# A minibinder against a DUF1667 domain-containing protein

The starting design is a 73-residue minibinder that lays a short strand alongside a strand of its target, a DUF1667 domain-containing protein from an Oscillospiraceae bacterium, with helices making contact on either side.

Target: MIQVSGNTCKRGETYAKQEAIQPRRMLTGNMRAAGCSRPFSVITDKPVPKEMLLLCAAELKRHAPQPPIHFGDVIMQDILKTGCRVIATQDYLPPRKQNELR

Starting design: SDEEEFFFMLALSEREFESILEFIKKNLPNLSPEDARKVAYKVVREVKQSRKGGDFAVIMLYVEKEVKKRMGI

Co-folded model of the target and the binder:
Amino acid sequence: MIQVSGNTCKRGETYAKQEAIQPRRMLTGNMRAAGCSRPFSVITDKPVPKEMLLLCAAELKRHAPQPPIHFGDVIMQDILKTGCRVIATQDYLPPRKQNELR
Amino acid sequence: SDEEEFFFMLALSEREFESILEFIKKNLPNLSPEDARKVAYKVVREVKQSRKGGDFAVIMLYVEKEVKKRMGI
């Protein structure tokens, strides 16, 4: 196990130590809004354990947030108890009214 | 198709993401830290949607293009 010590290159040392103990990844994937077939993009705001990537991806598919979706919205507060938020990375507008499209 | 797009995902290391942020902050110093992070999110989404994979060299090409666009060059 690698111990962290105080030094001037703390960020680089932190990444190497974390990778050796438990690899972690920022995850970007897709979700569907309620009543919509076209997916929209999301990202975790912190890295999740690499071993949980597929579980997190599956969990994203179990949720159907209500449109409209705006870039930056917090879609999930704490995915699978990782401490990570799921953030929308695009706007997603509701469907247009059928009779008012012209 | 929407079903195929639904299953796409991309993962990158914290070091890779922080490198993207550092590049953005250095070249667009007028952005707040929050806005720089939003730019990084936008670029990572675009790489995922391009389906060219998550090679860091490919990601940085997209980062450079976005930064140049915002610089007006």

Binder Leu10 and Leu12 form backbone hydrogen bonds with target Thr28 and Met26. The binder's first helix lies against target Asn30, Arg32, Pro39 and Lys61, while its third covers target Ser41, Ile43 and Thr89. All structures and outcomes here are computed, with no binding measurements behind them. Each design is made from, and compared with, the best one so far, the template.

## The first helix

We begin with tyrosine in place of binder Glu5, which rests on target Pro39 and makes a backbone hydrogen bond to Asn30. The design comes out behind in the prediction. The tyrosine lies against target Lys61 instead, which apparently does not make up for those contacts.

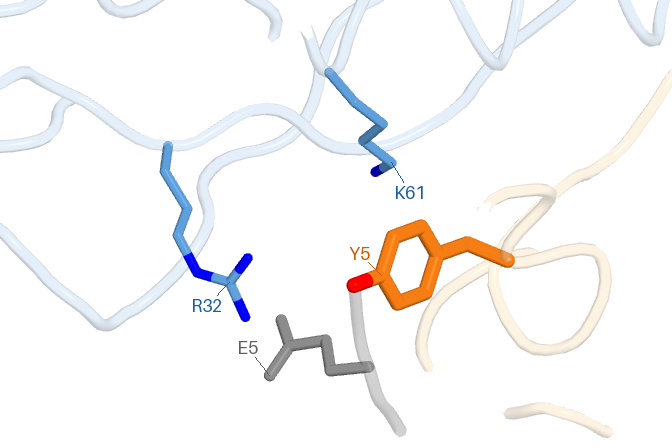
Tyrosine in place of Glu5 near target Arg32 and Lys61, with the old side chain gray, the new one orange and target residues blue. Throughout, dashed lines are the polar contacts of just the one model drawn; the text counts only contacts that most of the models share.

## The strand and the third helix

Next come tyrosine in place of binder Leu10 and tryptophan in place of Leu12, the residues paired with target Thr28 and Met26. Together they are predicted to destabilize the complex greatly, and no reliable binding arrangement emerges. Two large rings may crowd the paired strands, though neither can be blamed alone.

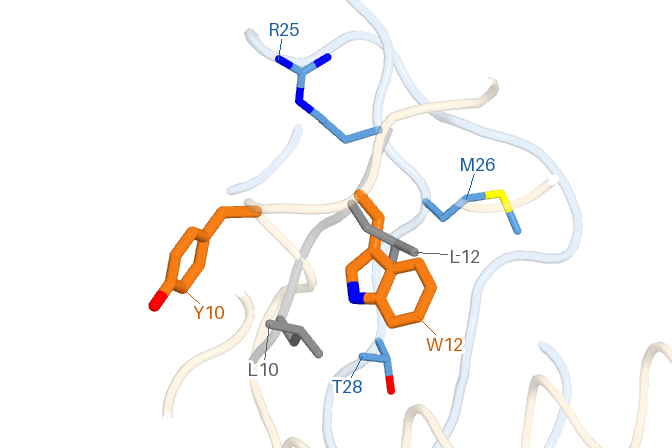
Tyrosine in place of Leu10 and tryptophan in place of Leu12, overlaid on the template's pose beside target Arg25, Met26 and Thr28.

Aspartate in place of binder Tyr41 changes a residue that covers target Ile43, Phe71 and Thr89. This design falls far behind in the prediction, with no dependable placement on the target. A short, charged side chain is probably a poor cover for this largely nonpolar patch.

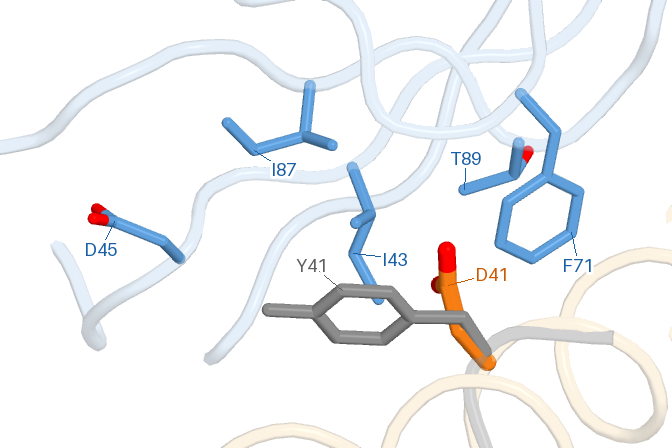
Aspartate in place of Tyr41, overlaid on the template's pose near target Ile43, Phe71 and Thr89.

With glutamate in place of binder Leu12, the backbone partner of target Met26, the complex is predicted to be much less stable. The binder's position is again uncertain. Backbone bonds need no particular side chain, so the likely problem is a charge beside the nonpolar methionine.

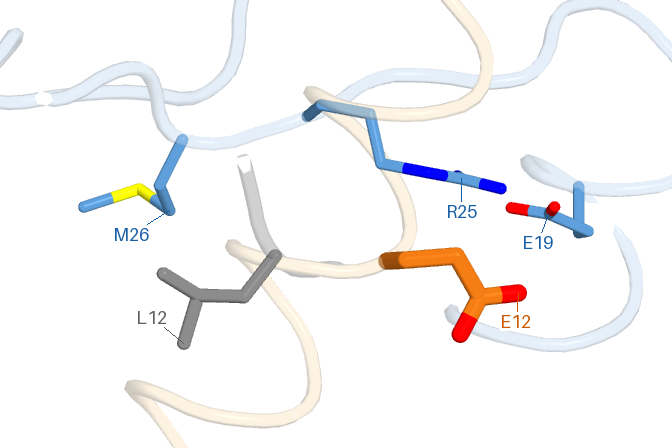
Glutamate in place of Leu12, overlaid on the template's pose near target Glu19, Arg25 and Met26.

Valine in place of binder Ala11 enlarges a residue touching target Arg25 and Leu53. The mutation is predicted to stabilize the complex, and this design becomes the template. Valine keeps both contacts and adds target Leu27. Its branched side chain favors strands and plausibly fills the space better.

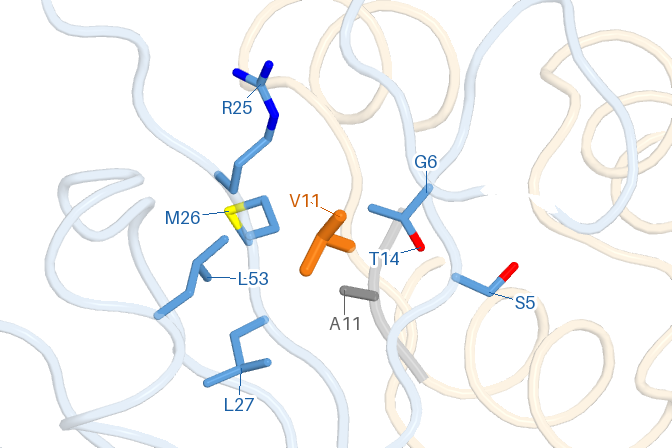
Valine in place of Ala11 among target Arg25, Leu27 and Leu53.

## The first and second helices

Tyrosine in place of binder Glu5, the contact for target Asn30 and Pro39, is now tried alongside Val11. It comes out far behind in the prediction. The ring again goes to target Lys61, and the binder shifts: its Asp2 leaves target Arg38 and Pro39, and its Glu3 loses a salt bridge to target Arg32. The tyrosine seems to unseat the first helix.

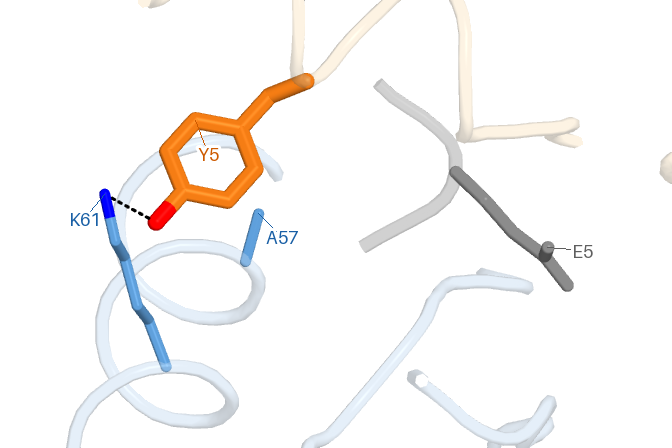
Tyrosine in place of Glu5, with the old binder overlaid on the new pose, near target Ala57 and Lys61.

Another design has threonine in place of binder Ser13, which only grazes target Arg24, Arg25 and Met26, and tryptophan in place of Phe17, which lies on Met26. The pair comes out ahead in the prediction, and both mutations join Val11 in the template. Threonine settles against target Arg25, and tryptophan spans Met26 and Ile43, although binder Val11 loses touch with Leu27. Both new side chains probably bury more surface, but this comparison cannot divide the credit.

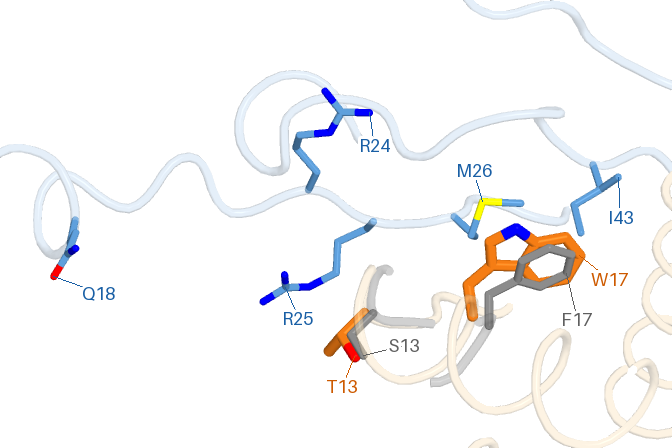
Threonine in place of Ser13 and tryptophan in place of Phe17, with target Arg24, Arg25, Met26 and Ile43.

Tyrosine in place of binder Glu5 is then combined with tryptophan in place of Phe8. Both old residues make backbone hydrogen bonds to target Asn30, and Glu5 also touches Pro39. The combination is predicted to destabilize the complex severely. Tyrosine meets target Arg32 and Lys61, tryptophan finds no lasting partner, and binder Asp2 and Glu3 again lose contacts. This resembles the effect of tyrosine alone, leaving tryptophan's share unclear.

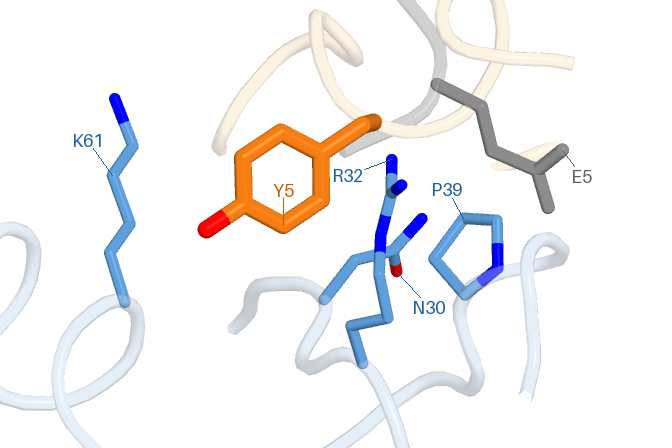
Tyrosine in place of Glu5 near target Asn30, Arg32, Pro39 and Lys61.

## Around target Thr28 and Asn30

Lysine in place of binder Leu10 comes with leucine in place of Lys48. Leu10 pairs with target Thr28, while Lys48 lies across Thr28 and Gly29 and hydrogen-bonds to Asn30, Ser41 and the Gly29 backbone. The prediction puts this design far behind. The new lysine merely brushes target Met26, and the leucine hardly reaches Thr28. Leucine cannot supply lysine's side-chain hydrogen bonds, but the lost strand pairing could matter as much.

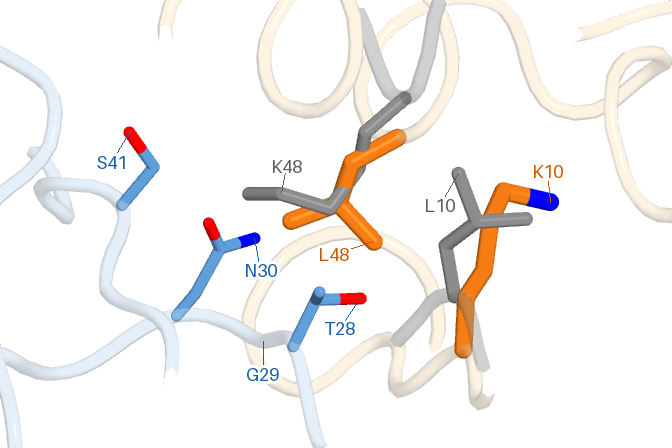
Leucine in place of Lys48 and lysine in place of Leu10, near target Thr28, Gly29, Asn30 and Ser41.

Arginine in place of binder Lys48 keeps a positive charge at that junction of target Gly29, Asn30 and Ser41. The mutation is predicted to destabilize the complex markedly. Arginine makes all the same contacts, so the local picture does not explain the result. Farther away, binder Asp2 and Glu5 come off target Pro39, perhaps because the larger head group alters how the binder sits.

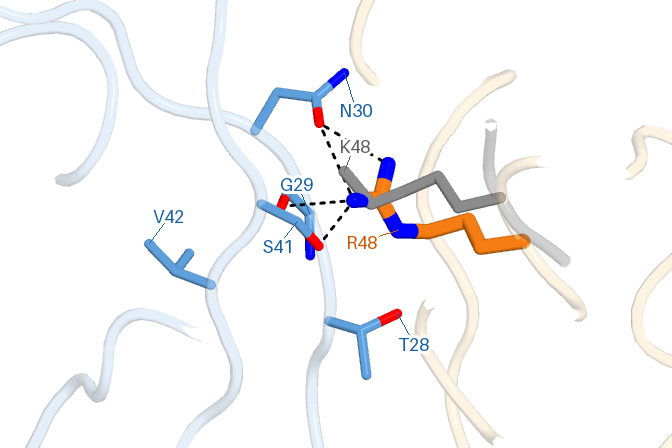
Arginine in place of Lys48 beside target Thr28, Gly29, Asn30 and Ser41.

## The aromatic contacts and their surroundings

Binder Phe6 nestles among target Asn30, Met31, Arg32, Pro39 and Lys61, while binder Trp17 covers Met26 and Ile43. With glutamate in place of Phe6 and valine in place of Trp17, the design comes out far behind in the prediction. Glutamate only skims Asn30 and Pro39, and valine reaches just Met26. Lost nonpolar packing at either site could be responsible.

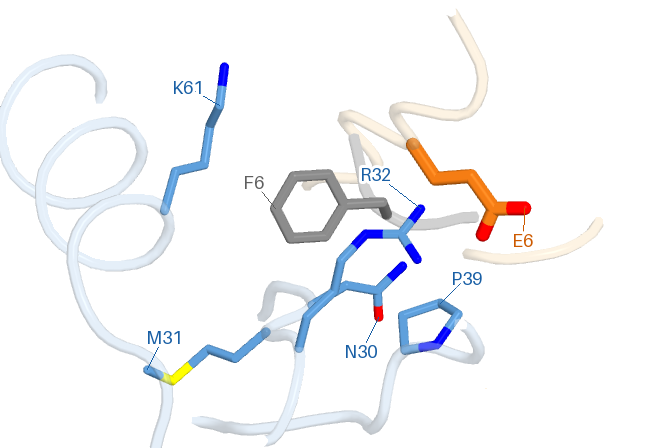
Glutamate in place of Phe6 near target Asn30, Met31, Arg32, Pro39 and Lys61.

Asparagine in place of binder Asp2, which touches target Arg38 and Pro39, is paired with glycine in place of Phe6, in that same hollow between Pro39 and Lys61. A large destabilization of the complex is predicted. Neither new residue holds a contact, and binder Glu3 and Glu5 lose theirs too. Glycine leaves the hollow empty and tends to loosen helices, though removing a negative charge near target Arg38 may also contribute.

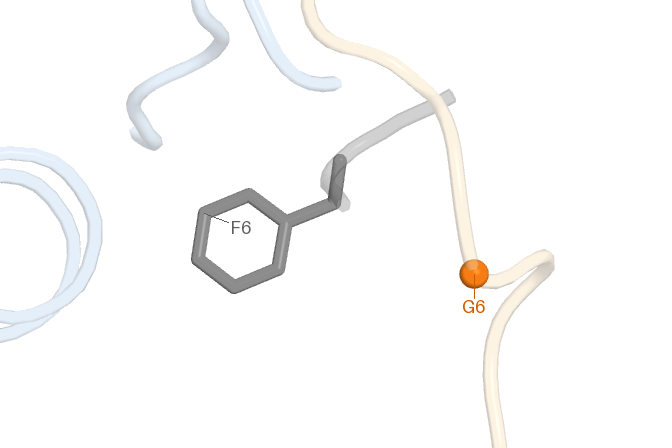
Glycine in place of Phe6, with the old binder overlaid on the new pose and no target residue near enough to draw.

Tyrosine in place of binder Trp17 offers a different ring to target Met26 and Ile43. It comes out behind in the prediction. Tyrosine keeps Met26 but misses Ile43, and binder Glu14 loses its backbone bond to target Arg24. Like phenylalanine and valine, it seems too small to bridge the patch, which suggests that tryptophan contributed to the earlier gain.

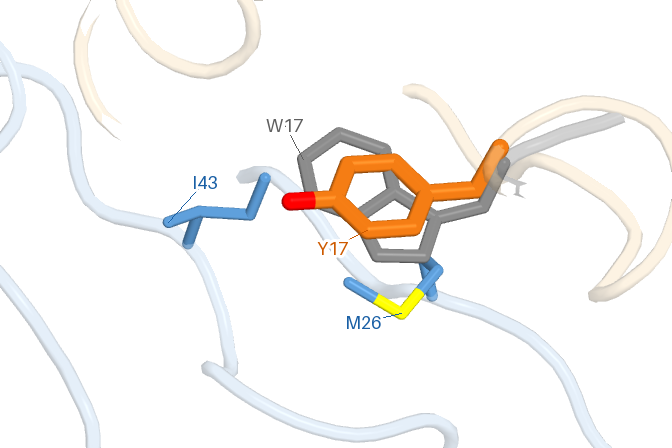
Tyrosine in place of Trp17 beside target Met26 and Ile43.

## Across the sheet and its edges

Isoleucine in place of binder Met9, a loop residue resting on target Leu27, leaves the predicted stability about the same, and the template keeps methionine. Isoleucine makes the same contact, so either nonpolar side chain appears to serve.

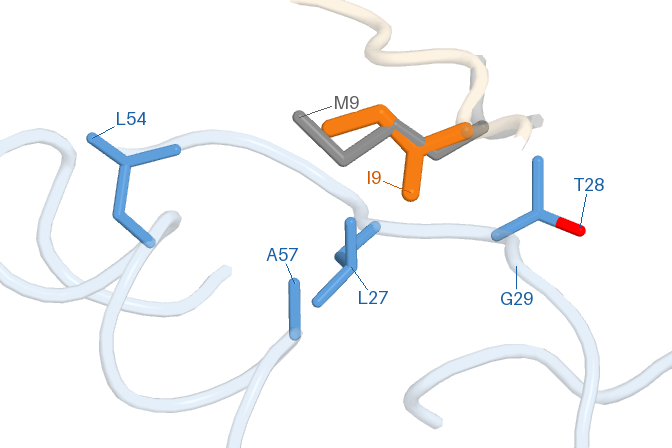
Isoleucine in place of Met9 near target Leu27, Leu54 and Ala57.

Alanine in place of binder Arg45 shortens a side chain that lies along target Ser41, Thr89 and Gln90 and hydrogen-bonds to Gln90. The mutation is predicted to destabilize the complex substantially. Alanine scarcely reaches Ser41 and Thr89, and the first helix also loses contacts. Arginine's length and polar tip probably both help secure the binder.

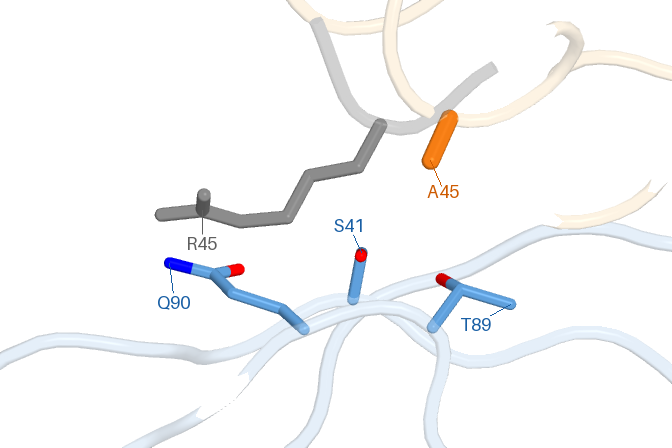
Alanine in place of Arg45 facing target Ser41, Thr89 and Gln90.

Methionine in place of binder Phe6, in the hollow by target Pro39 and Lys61, comes with leucine in place of Glu14, which touches target Pro47 and forms a salt bridge and backbone bond with Arg24. The design comes out behind in the prediction. Methionine keeps the ring's packing partners but not its backbone bond to Lys61, while leucine touches target Tyr15 and Pro47 and gives up Arg24. The lost salt bridge is a plausible cause, but a poorer fit by methionine cannot be excluded.

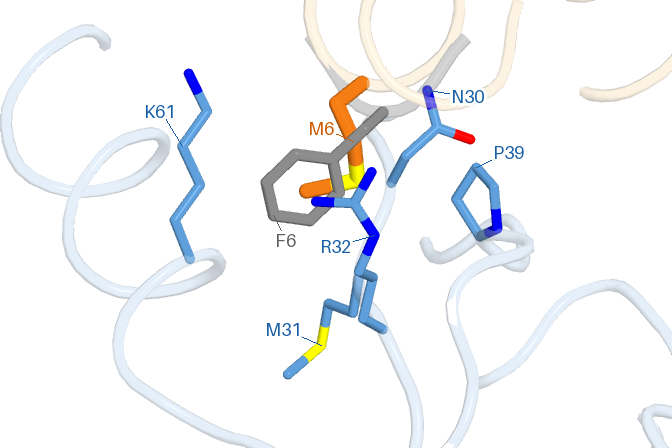
Methionine in place of Phe6 among target Asn30, Met31, Arg32, Pro39 and Lys61.

## What the target wants

The best design has valine in place of Ala11, threonine in place of Ser13 and tryptophan in place of Phe17. It comes out far ahead of the start in the prediction, with a confidently modelled interface.

Best design: SDEEEFFFMLVLTEREWESILEFIKKNLPNLSPEDARKVAYKVVREVKQSRKGGDFAVIMLYVEKEVKKRMGI

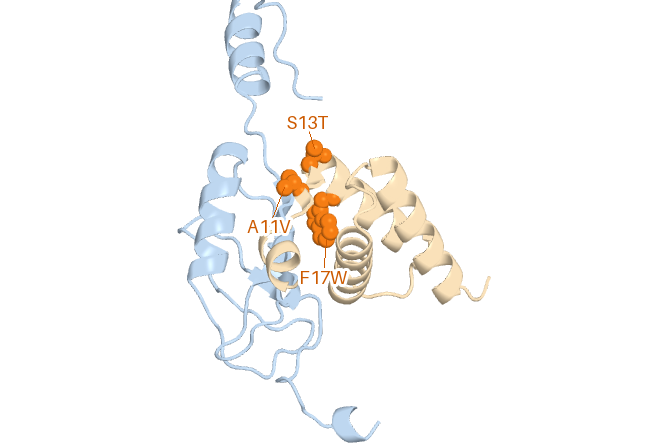
The whole final complex, with the target pale blue, the binder pale orange and the side chains that differ from the start as orange spheres.

The predictions favor a binder strand paired with target Met26 and Thr28, with leucines at binder positions 10 and 12, valine at 11 and threonine at 13. Around it they favor broad rings: Trp17 over target Met26 and Ile43, Tyr41 over Ile43 and Phe71, and probably Phe6 between Pro39 and Lys61. Long, polar binder side chains complete the site, with Lys48 at target Asn30 and Ser41, Arg45 at Gln90, and probably Glu14 at Arg24. Binder position 9 accepts methionine or isoleucine.

In the binder, the predictions argue against acidic residues at 12 or 41, large rings at both 10 and 12, tyrosine at 5, smaller side chains at 17 or 45, and even the conservative arginine at 48.